The target is the ribonuclease VapC from Bacteroidota. Its binding site is formed mostly by helices, with some loop residues, and mixes hydrophobic and charged side chains. The binder is a nanobody of 116 residues. All structures and binding effects described here are computed, not measured in a laboratory.

Target sequence: MSGNRSLADTNAFIYLLRKHPAVKPLIDTVWGYSFITKIELLGKPGITQKEIETVKQMLDTCFIVPHSDAINELAIELKQDYHLKIPDAIIAATALYSDIPLITADKDFTKIKELDIILIEL

Starting design: QVQLVESGGGLVQPRGSLRLSCAASGFTVDDADMSWYRQAPGKEREMVSTISLILLSINYSDSVKGRFTISRDNAKNTVYLHMNSLKPEDTAVYYCNANSFEINPWGQGTQVTVSS

Structure prediction before any mutation:
Amino acid sequence: MSGNRSLADTNAFIYLLRKHPAVKPLIDTVWGYSFITKIELLGKPGITQKEIETVKQMLDTCFIVPHSDAINELAIELKQDYHLKIPDAIIAATALYSDIPLITADKDFTKIKELDIILIEL
Amino acid sequence: QVQLVESGGGLVQPRGSLRLSCAASGFTVDDADMSWYRQAPGKEREMVSTISLILLSINYSDSVKGRFTISRDNAKNTVYLHMNSLKPEDTAVYYCNANSFEINPWGQGTQVTVSS
């Protein structure tokens, strides 16, 4: 059963991986990720081989939004306007460019007026 | 400012119990691998227990399996090590460690001494 597409940030994917009850309402959504999220998950120092396999299997069921110059330009504007760290600016720009909501547990993203936020209530 | 503060160490009799606490500030314990290490005099620091960030997997060293339990309380931003059936060999400085996407802080340690 397909659902609406949403981008998710790194924290959101962690709660999905843990099968946290708060993401239960979002299991029908088709989850996507920026290259930043893949780097953050798989590049974590001390990650185990079992965790690598589990993360890769999950990401294989998701879509990737490719990075582009257009996303870079939007991330620059968002970083200036909202004082974002680079990873957050790229994730927000990726969702905004793709015209899809961002799933996140981080309330700080709600300050970004241009972005539709699906907040995970923990 | 990122900080880990251990507490709860002390002198305890063999077969006794002790609970160590690790209070975190400047980050959320839910966002890091949280671990306990220990270092006995003249020995290298060794892993005791870990709760992983990604899958919340819990691991124990063989020397403490069945006797120690790691847990965390996200509301208090604190990780615990419940130590039961303590042995003189458990005498060490116990350190809390976090391994997050950006930081890898250590606490200053708390001494646990099991008398014989």

Residues are numbered sequentially along each chain, without an antibody numbering scheme. At the start, the binder's CDR2 loop lays L53, I54, L55 and L56 against a target surface that includes I14, L17, R18, I47 and V55. In CDR1, D30 and D33 form salt bridges with target R18 and K44, respectively. In CDR3, F101 rests on target T10, I14, E40 and K44. Each mutation is made in the working design, meaning the best binder so far, and is judged against it.

## Mutant 1: S to E at position 57

Q: Is it true that S to E at position 57 leaves predicted binding unaffected?

A: No, predicted binding rises, and E57 joins the working design. The serine in CDR2 has no stable contact with the target. The longer glutamate hydrogen-bonds to target T48 and lies against K50, whose positive charge may offset repulsion from nearby target E51. Binder I54 also gains a backbone hydrogen bond to target E51, and binder L55 now reaches target K50.

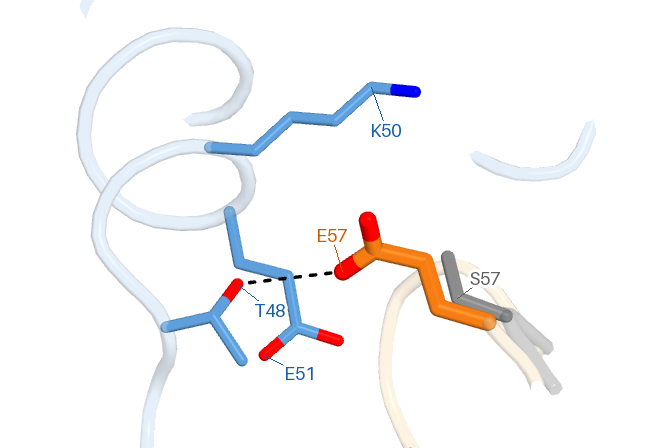
S to E at position 57, with the old side chain in gray, the new one in orange, and target T48, K50 and E51 in blue. These views use one predicted model apiece and draw its polar contacts as dashes; the text counts only contacts that most of the models share.

## Mutant 2: I to L at position 54

Q: Does I to L at position 54 bring stronger predicted binding than the working design has?

A: No, predicted binding weakens, so I54 stays. This CDR2 isoleucine sits against target K44, I47, E51 and V55. Leucine trades target V55 for I14 and loses the backbone hydrogen bonds to target R18 and E51. Binder L55 and E57 lose contacts too. The two side chains are similarly hydrophobic, so shape probably makes the difference.

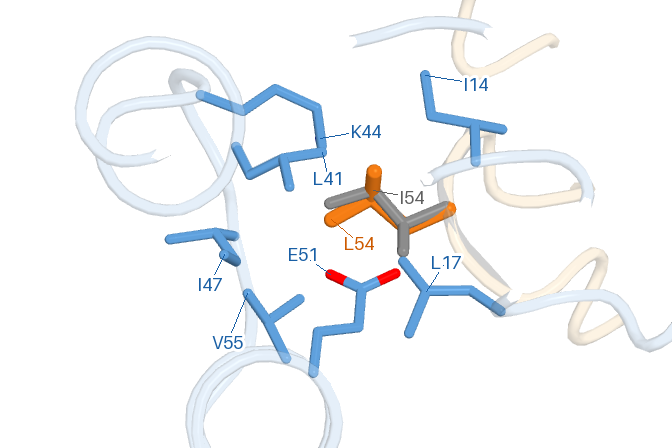
I to L at position 54, among target residues including I14, K44, I47, E51 and V55.

## Mutant 3: D to Y at position 33

Q: Does binding get worse or better with D to Y at position 33?

A: Far worse, according to the prediction. The CDR1 aspartate forms a salt bridge with target K44, whereas the uncharged tyrosine leans on target G46. Its bulk may also disturb CDR3: binder N99 loses its hydrogen bond to the backbone of target P45, and binder F101 leaves target I14.

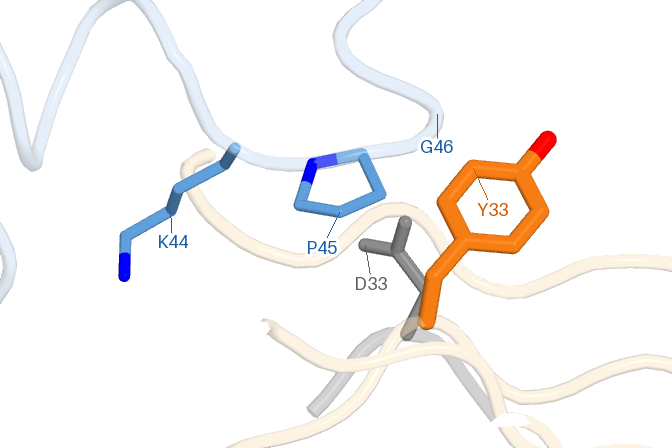
D to Y at position 33, beside target K44, P45 and G46.

## Mutant 4: L to R at position 55

Q: Is the mutant with L to R at position 55 worse at binding than the working design?

A: Yes, it is predicted to be far worse. The CDR2 leucine nestles among target L17, K50, E51 and T54. With arginine, the binder cannot be placed reliably on the target. A long, charged side chain plausibly fits poorly near the target's hydrophobic L17 and positive K50.

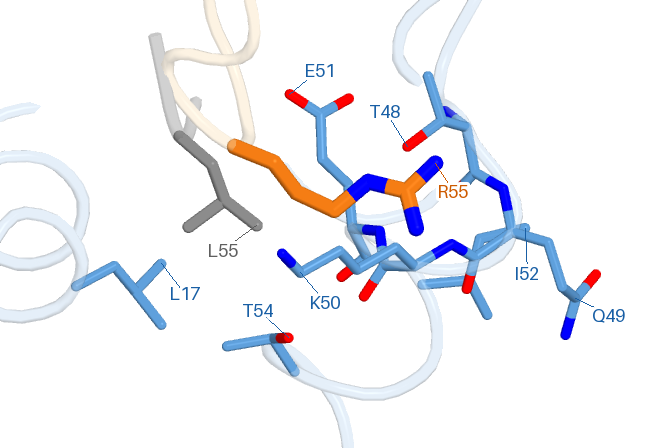
L to R at position 55, laid onto the working design's pose near target L17, K50, E51 and T54.

## Mutant 5: L to Y at position 56

Q: Is L to Y at position 56 predicted to improve on the working design?

A: No, it is a large step backward. Both side chains rest on target R18, but neighbouring CDR2 contacts suffer. Binder I54 loses its backbone hydrogen bonds to target R18 and E51, and binder L55 leaves target L17, although binder E57 gains packing against target T48. The larger ring may push the loop out of position.

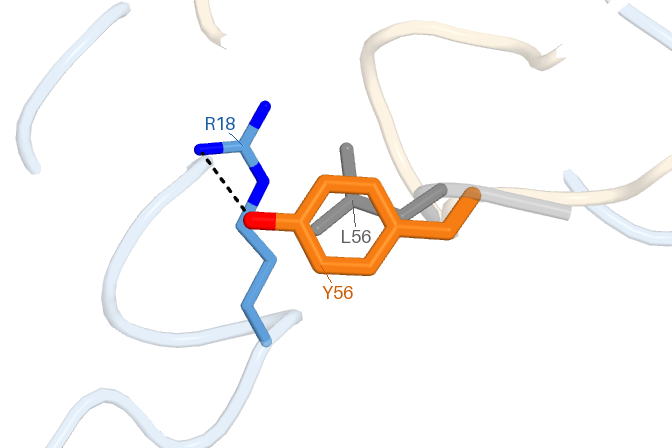
L to Y at position 56, beside target R18.

## Mutant 6: D to S at position 33

Q: Is it true that D to S at position 33 leaves binding unaffected?

A: No, binding is expected to drop. Serine only grazes target K44, and the salt bridge is gone. Binder I54 and F101 also lose touch with that lysine. New contacts, from binder I54 to target L41 and binder N99 to target K44, apparently cannot replace the charge pair.

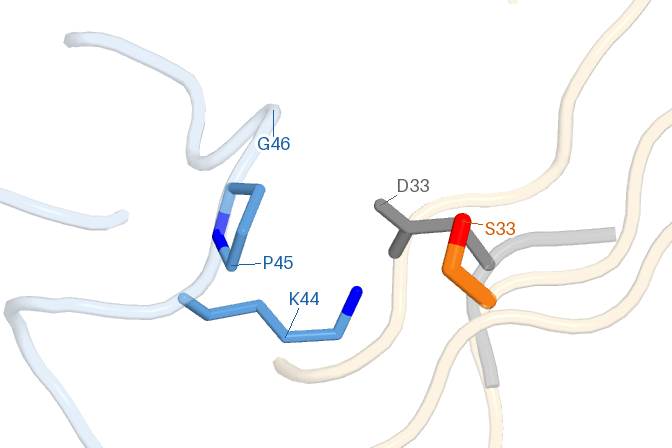
D to S at position 33, with target K44, P45 and G46.

## Mutant 7: L to D at position 53

Q: Does L to D at position 53 bring about stronger binding?

A: No, predicted binding weakens sharply. The CDR2 leucine lies against target I14 and K44 and makes a backbone hydrogen bond to R18. The mutant has no dependable bound structure. Burying a charge against hydrophobic target I14 probably costs more than the nearby lysine can repay.

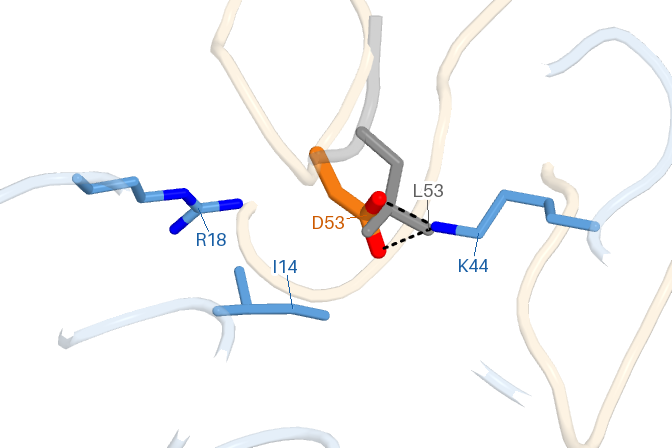
L to D at position 53, with target I14, R18 and K44.

## Mutant 8: D to G at position 33

Q: Does predicted binding get worse or better with D to G at position 33?

A: Worse, most likely. Glycine makes no lasting target contact, and binder I54 loses its packing against target K44. Tyrosine, serine and glycine all remove the salt bridge and all fare worse, which suggests that the negative charge matters.

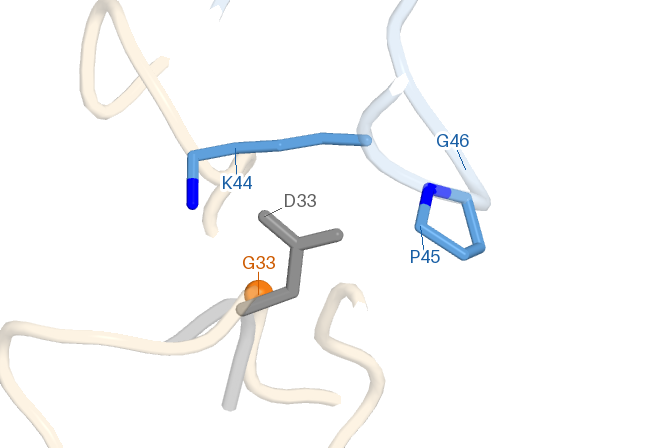
D to G at position 33, near target K44, P45 and G46.

## Mutant 9: L to M at position 55

Q: Is the mutant with L to M at position 55 a poorer binder than the working design?

A: Yes, its modelled binding is worse. Methionine still touches target E51 and T54, but gives up L17, K50 and the backbone hydrogen bond to E51. Binder I54, E57 and F101 also lose contacts. A flexible, unbranched chain seems to fill this spot less well than leucine.

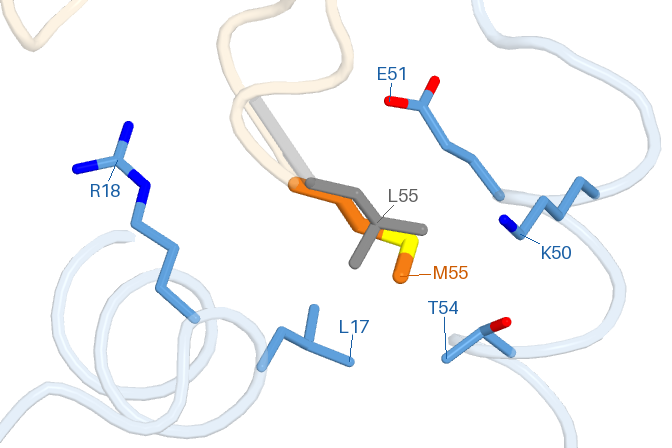
L to M at position 55, with target L17, R18, K50, E51 and T54.

## Mutant 10: I to N at position 54

Q: Is I to N at position 54 predicted to be an improvement?

A: No, it is a major setback. Isoleucine reaches the hydrophobic target residues I47 and V55, while the mutant's placement is too uncertain to read contacts from. Asparagine is of similar size, but its polar amide is probably ill suited to that surface.

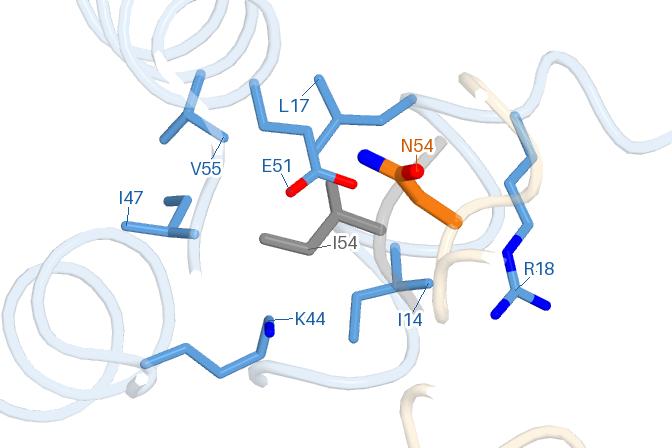
I to N at position 54, laid onto the working design's pose near target K44, I47, E51 and V55.

## Mutant 11: L to I at position 55

Q: Is it true that L to I at position 55 makes no difference to binding?

A: No, computed binding drops steeply. Isoleucine still meets target K50, E51 and T54, but misses L17 and the backbone hydrogen bond to E51. Binder I54 loses its backbone hydrogen bond to target R18, and binder D33 comes close to the similarly charged target E51. Branching nearer the backbone may shift the loop.

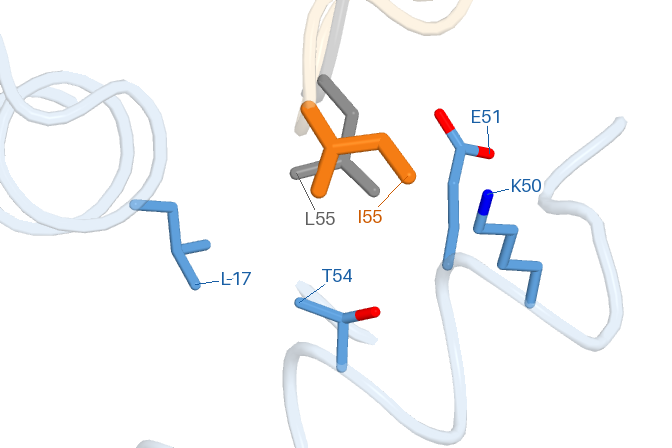
L to I at position 55, with target L17, K50, E51 and T54.

## Mutant 12: S to I at position 100

Q: Does S to I at position 100 give stronger binding than the working design?

A: No, binding is predicted to weaken. The CDR3 serine just brushes target P45, and isoleucine finds no consistent partner. Binder F101 leaves target I14, while binder I54 gains target L41. These small shifts do not clearly explain the loss.

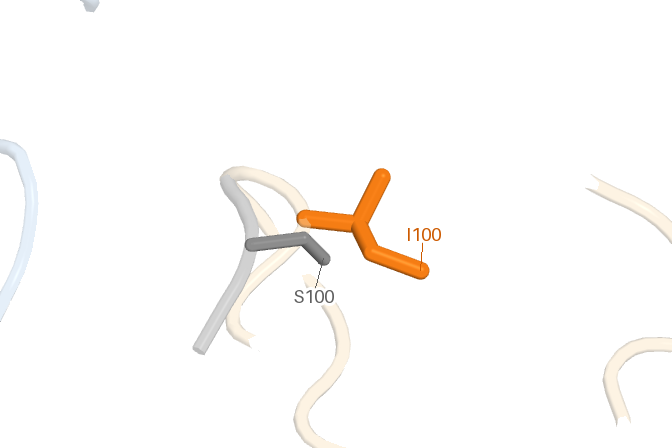
S to I at position 100, with no target residue close enough to draw.

## Mutant 13: S to N at position 52

Q: Is binding worse or better with S to N at position 52?

A: Much worse, by the prediction. Either residue at this CDR2 position hydrogen-bonds to target E51. With asparagine, however, binder L55 leaves target L17, and binder E57 moves away from target E51 and loses its hydrogen bond to target T48. Making room for the larger side chain may displace the loop.

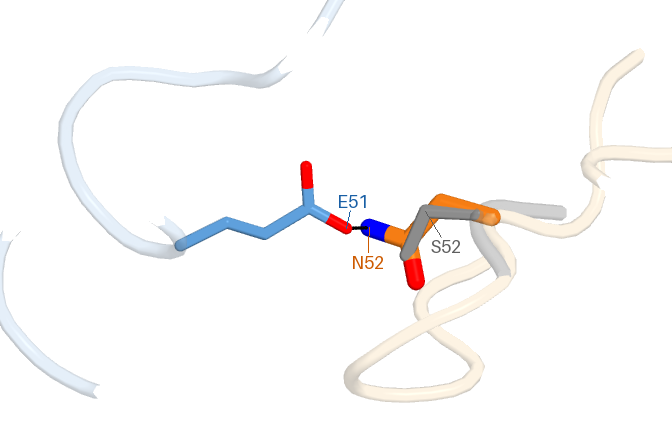
S to N at position 52, beside target E51.

## Mutant 14: D to H at position 31

Q: Is the mutant with D to H at position 31 worse at binding than the working design?

A: No, it is predicted to be about equivalent, and it is not carried forward. The CDR1 aspartate hardly reaches target N11, whereas histidine rests against it and hydrogen-bonds to target Y15. Losses elsewhere may cancel the gain: binder I54 picks up target L41 but drops its backbone hydrogen bond to target E51, and binder F101 leaves target K44.

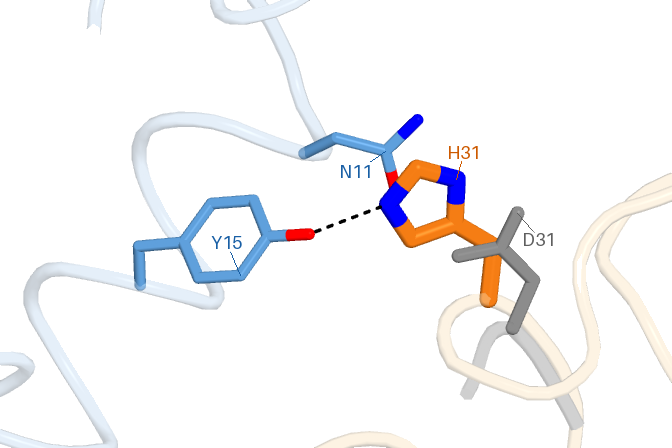
D to H at position 31, with target N11 and Y15.

## Mutant 15: D to L at position 31

Q: Is D to L at position 31 predicted to improve on the working design?

A: Yes, it is an improvement, and L31 joins the working design. Where aspartate makes almost no contact, leucine settles against target N11, I14 and Y15. Binder I54 also reaches target I14. The added hydrophobic packing seems to outweigh the hydrogen bonds lost between binder I54 and target E51, and between binder N99 and target P45.

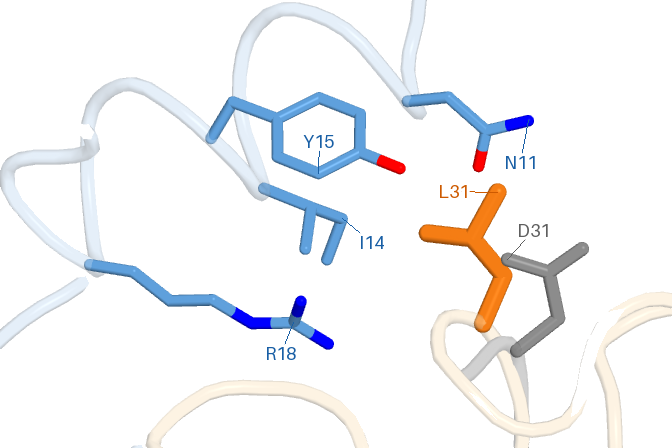
D to L at position 31, with target N11, I14, Y15 and R18.

## Mutant 16: I to K at position 58

Q: Is it true that I to K at position 58 leaves binding unaffected?

A: Yes, predicted binding is essentially unchanged, and I58 stays. Neither side chain at this CDR2 position keeps contact with the target, which probably explains why the new charge is tolerated. Binder I54 loses target I14 at no evident cost.

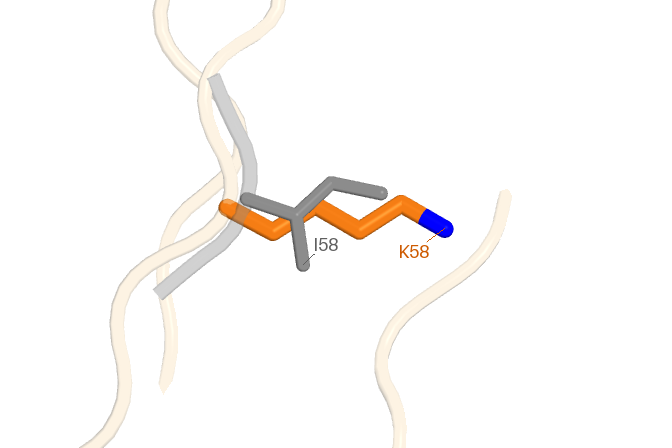
I to K at position 58, with no target residue near enough to show.

## The final design

The best design carries S to E at position 57 and D to L at position 31. It is predicted to bind far better than the starting design, with moderate confidence in the modelled interface.

Final sequence: QVQLVESGGGLVQPRGSLRLSCAASGFTVDLADMSWYRQAPGKEREMVSTISLILLEINYSDSVKGRFTISRDNAKNTVYLHMNSLKPEDTAVYYCNANSFEINPWGQGTQVTVSS

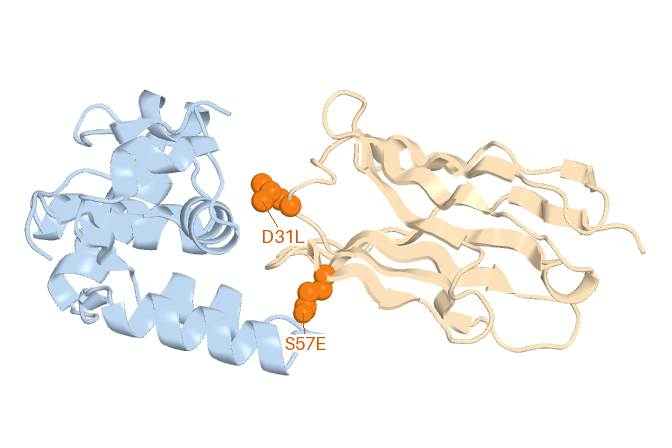
The final complex, with the target in pale blue, the binder in pale orange, and the mutated binder side chains L31 and E57 as orange spheres.

## What this target wants

In the model, CDR2 forms the core of the interface. Around it, binder D30 pairs with target R18, binder E102 pairs with target K85, and binder F101 covers target T10, I14 and E40, though no mutant tests these flanking positions.

The predictions favor hydrophobic side chains of particular shapes in the core: leucine at binder positions 53, 55 and 56, and isoleucine at 54. Beside them, they favor a small hydrogen-bonding serine at 52 for target E51, and glutamate at 57 for target T48 and K50. In CDR1, they favor leucine at 31 against target I14 and Y15, and aspartate at 33 opposite target K44.

They argue against charged or polar replacements at binder positions 53 to 55, extra bulk at 52, 56 or 100, and removal of the charge at 33. Even exchanging leucine and isoleucine at 54 or 55 weakens predicted binding, so this surface appears to select for shape as well as hydrophobicity.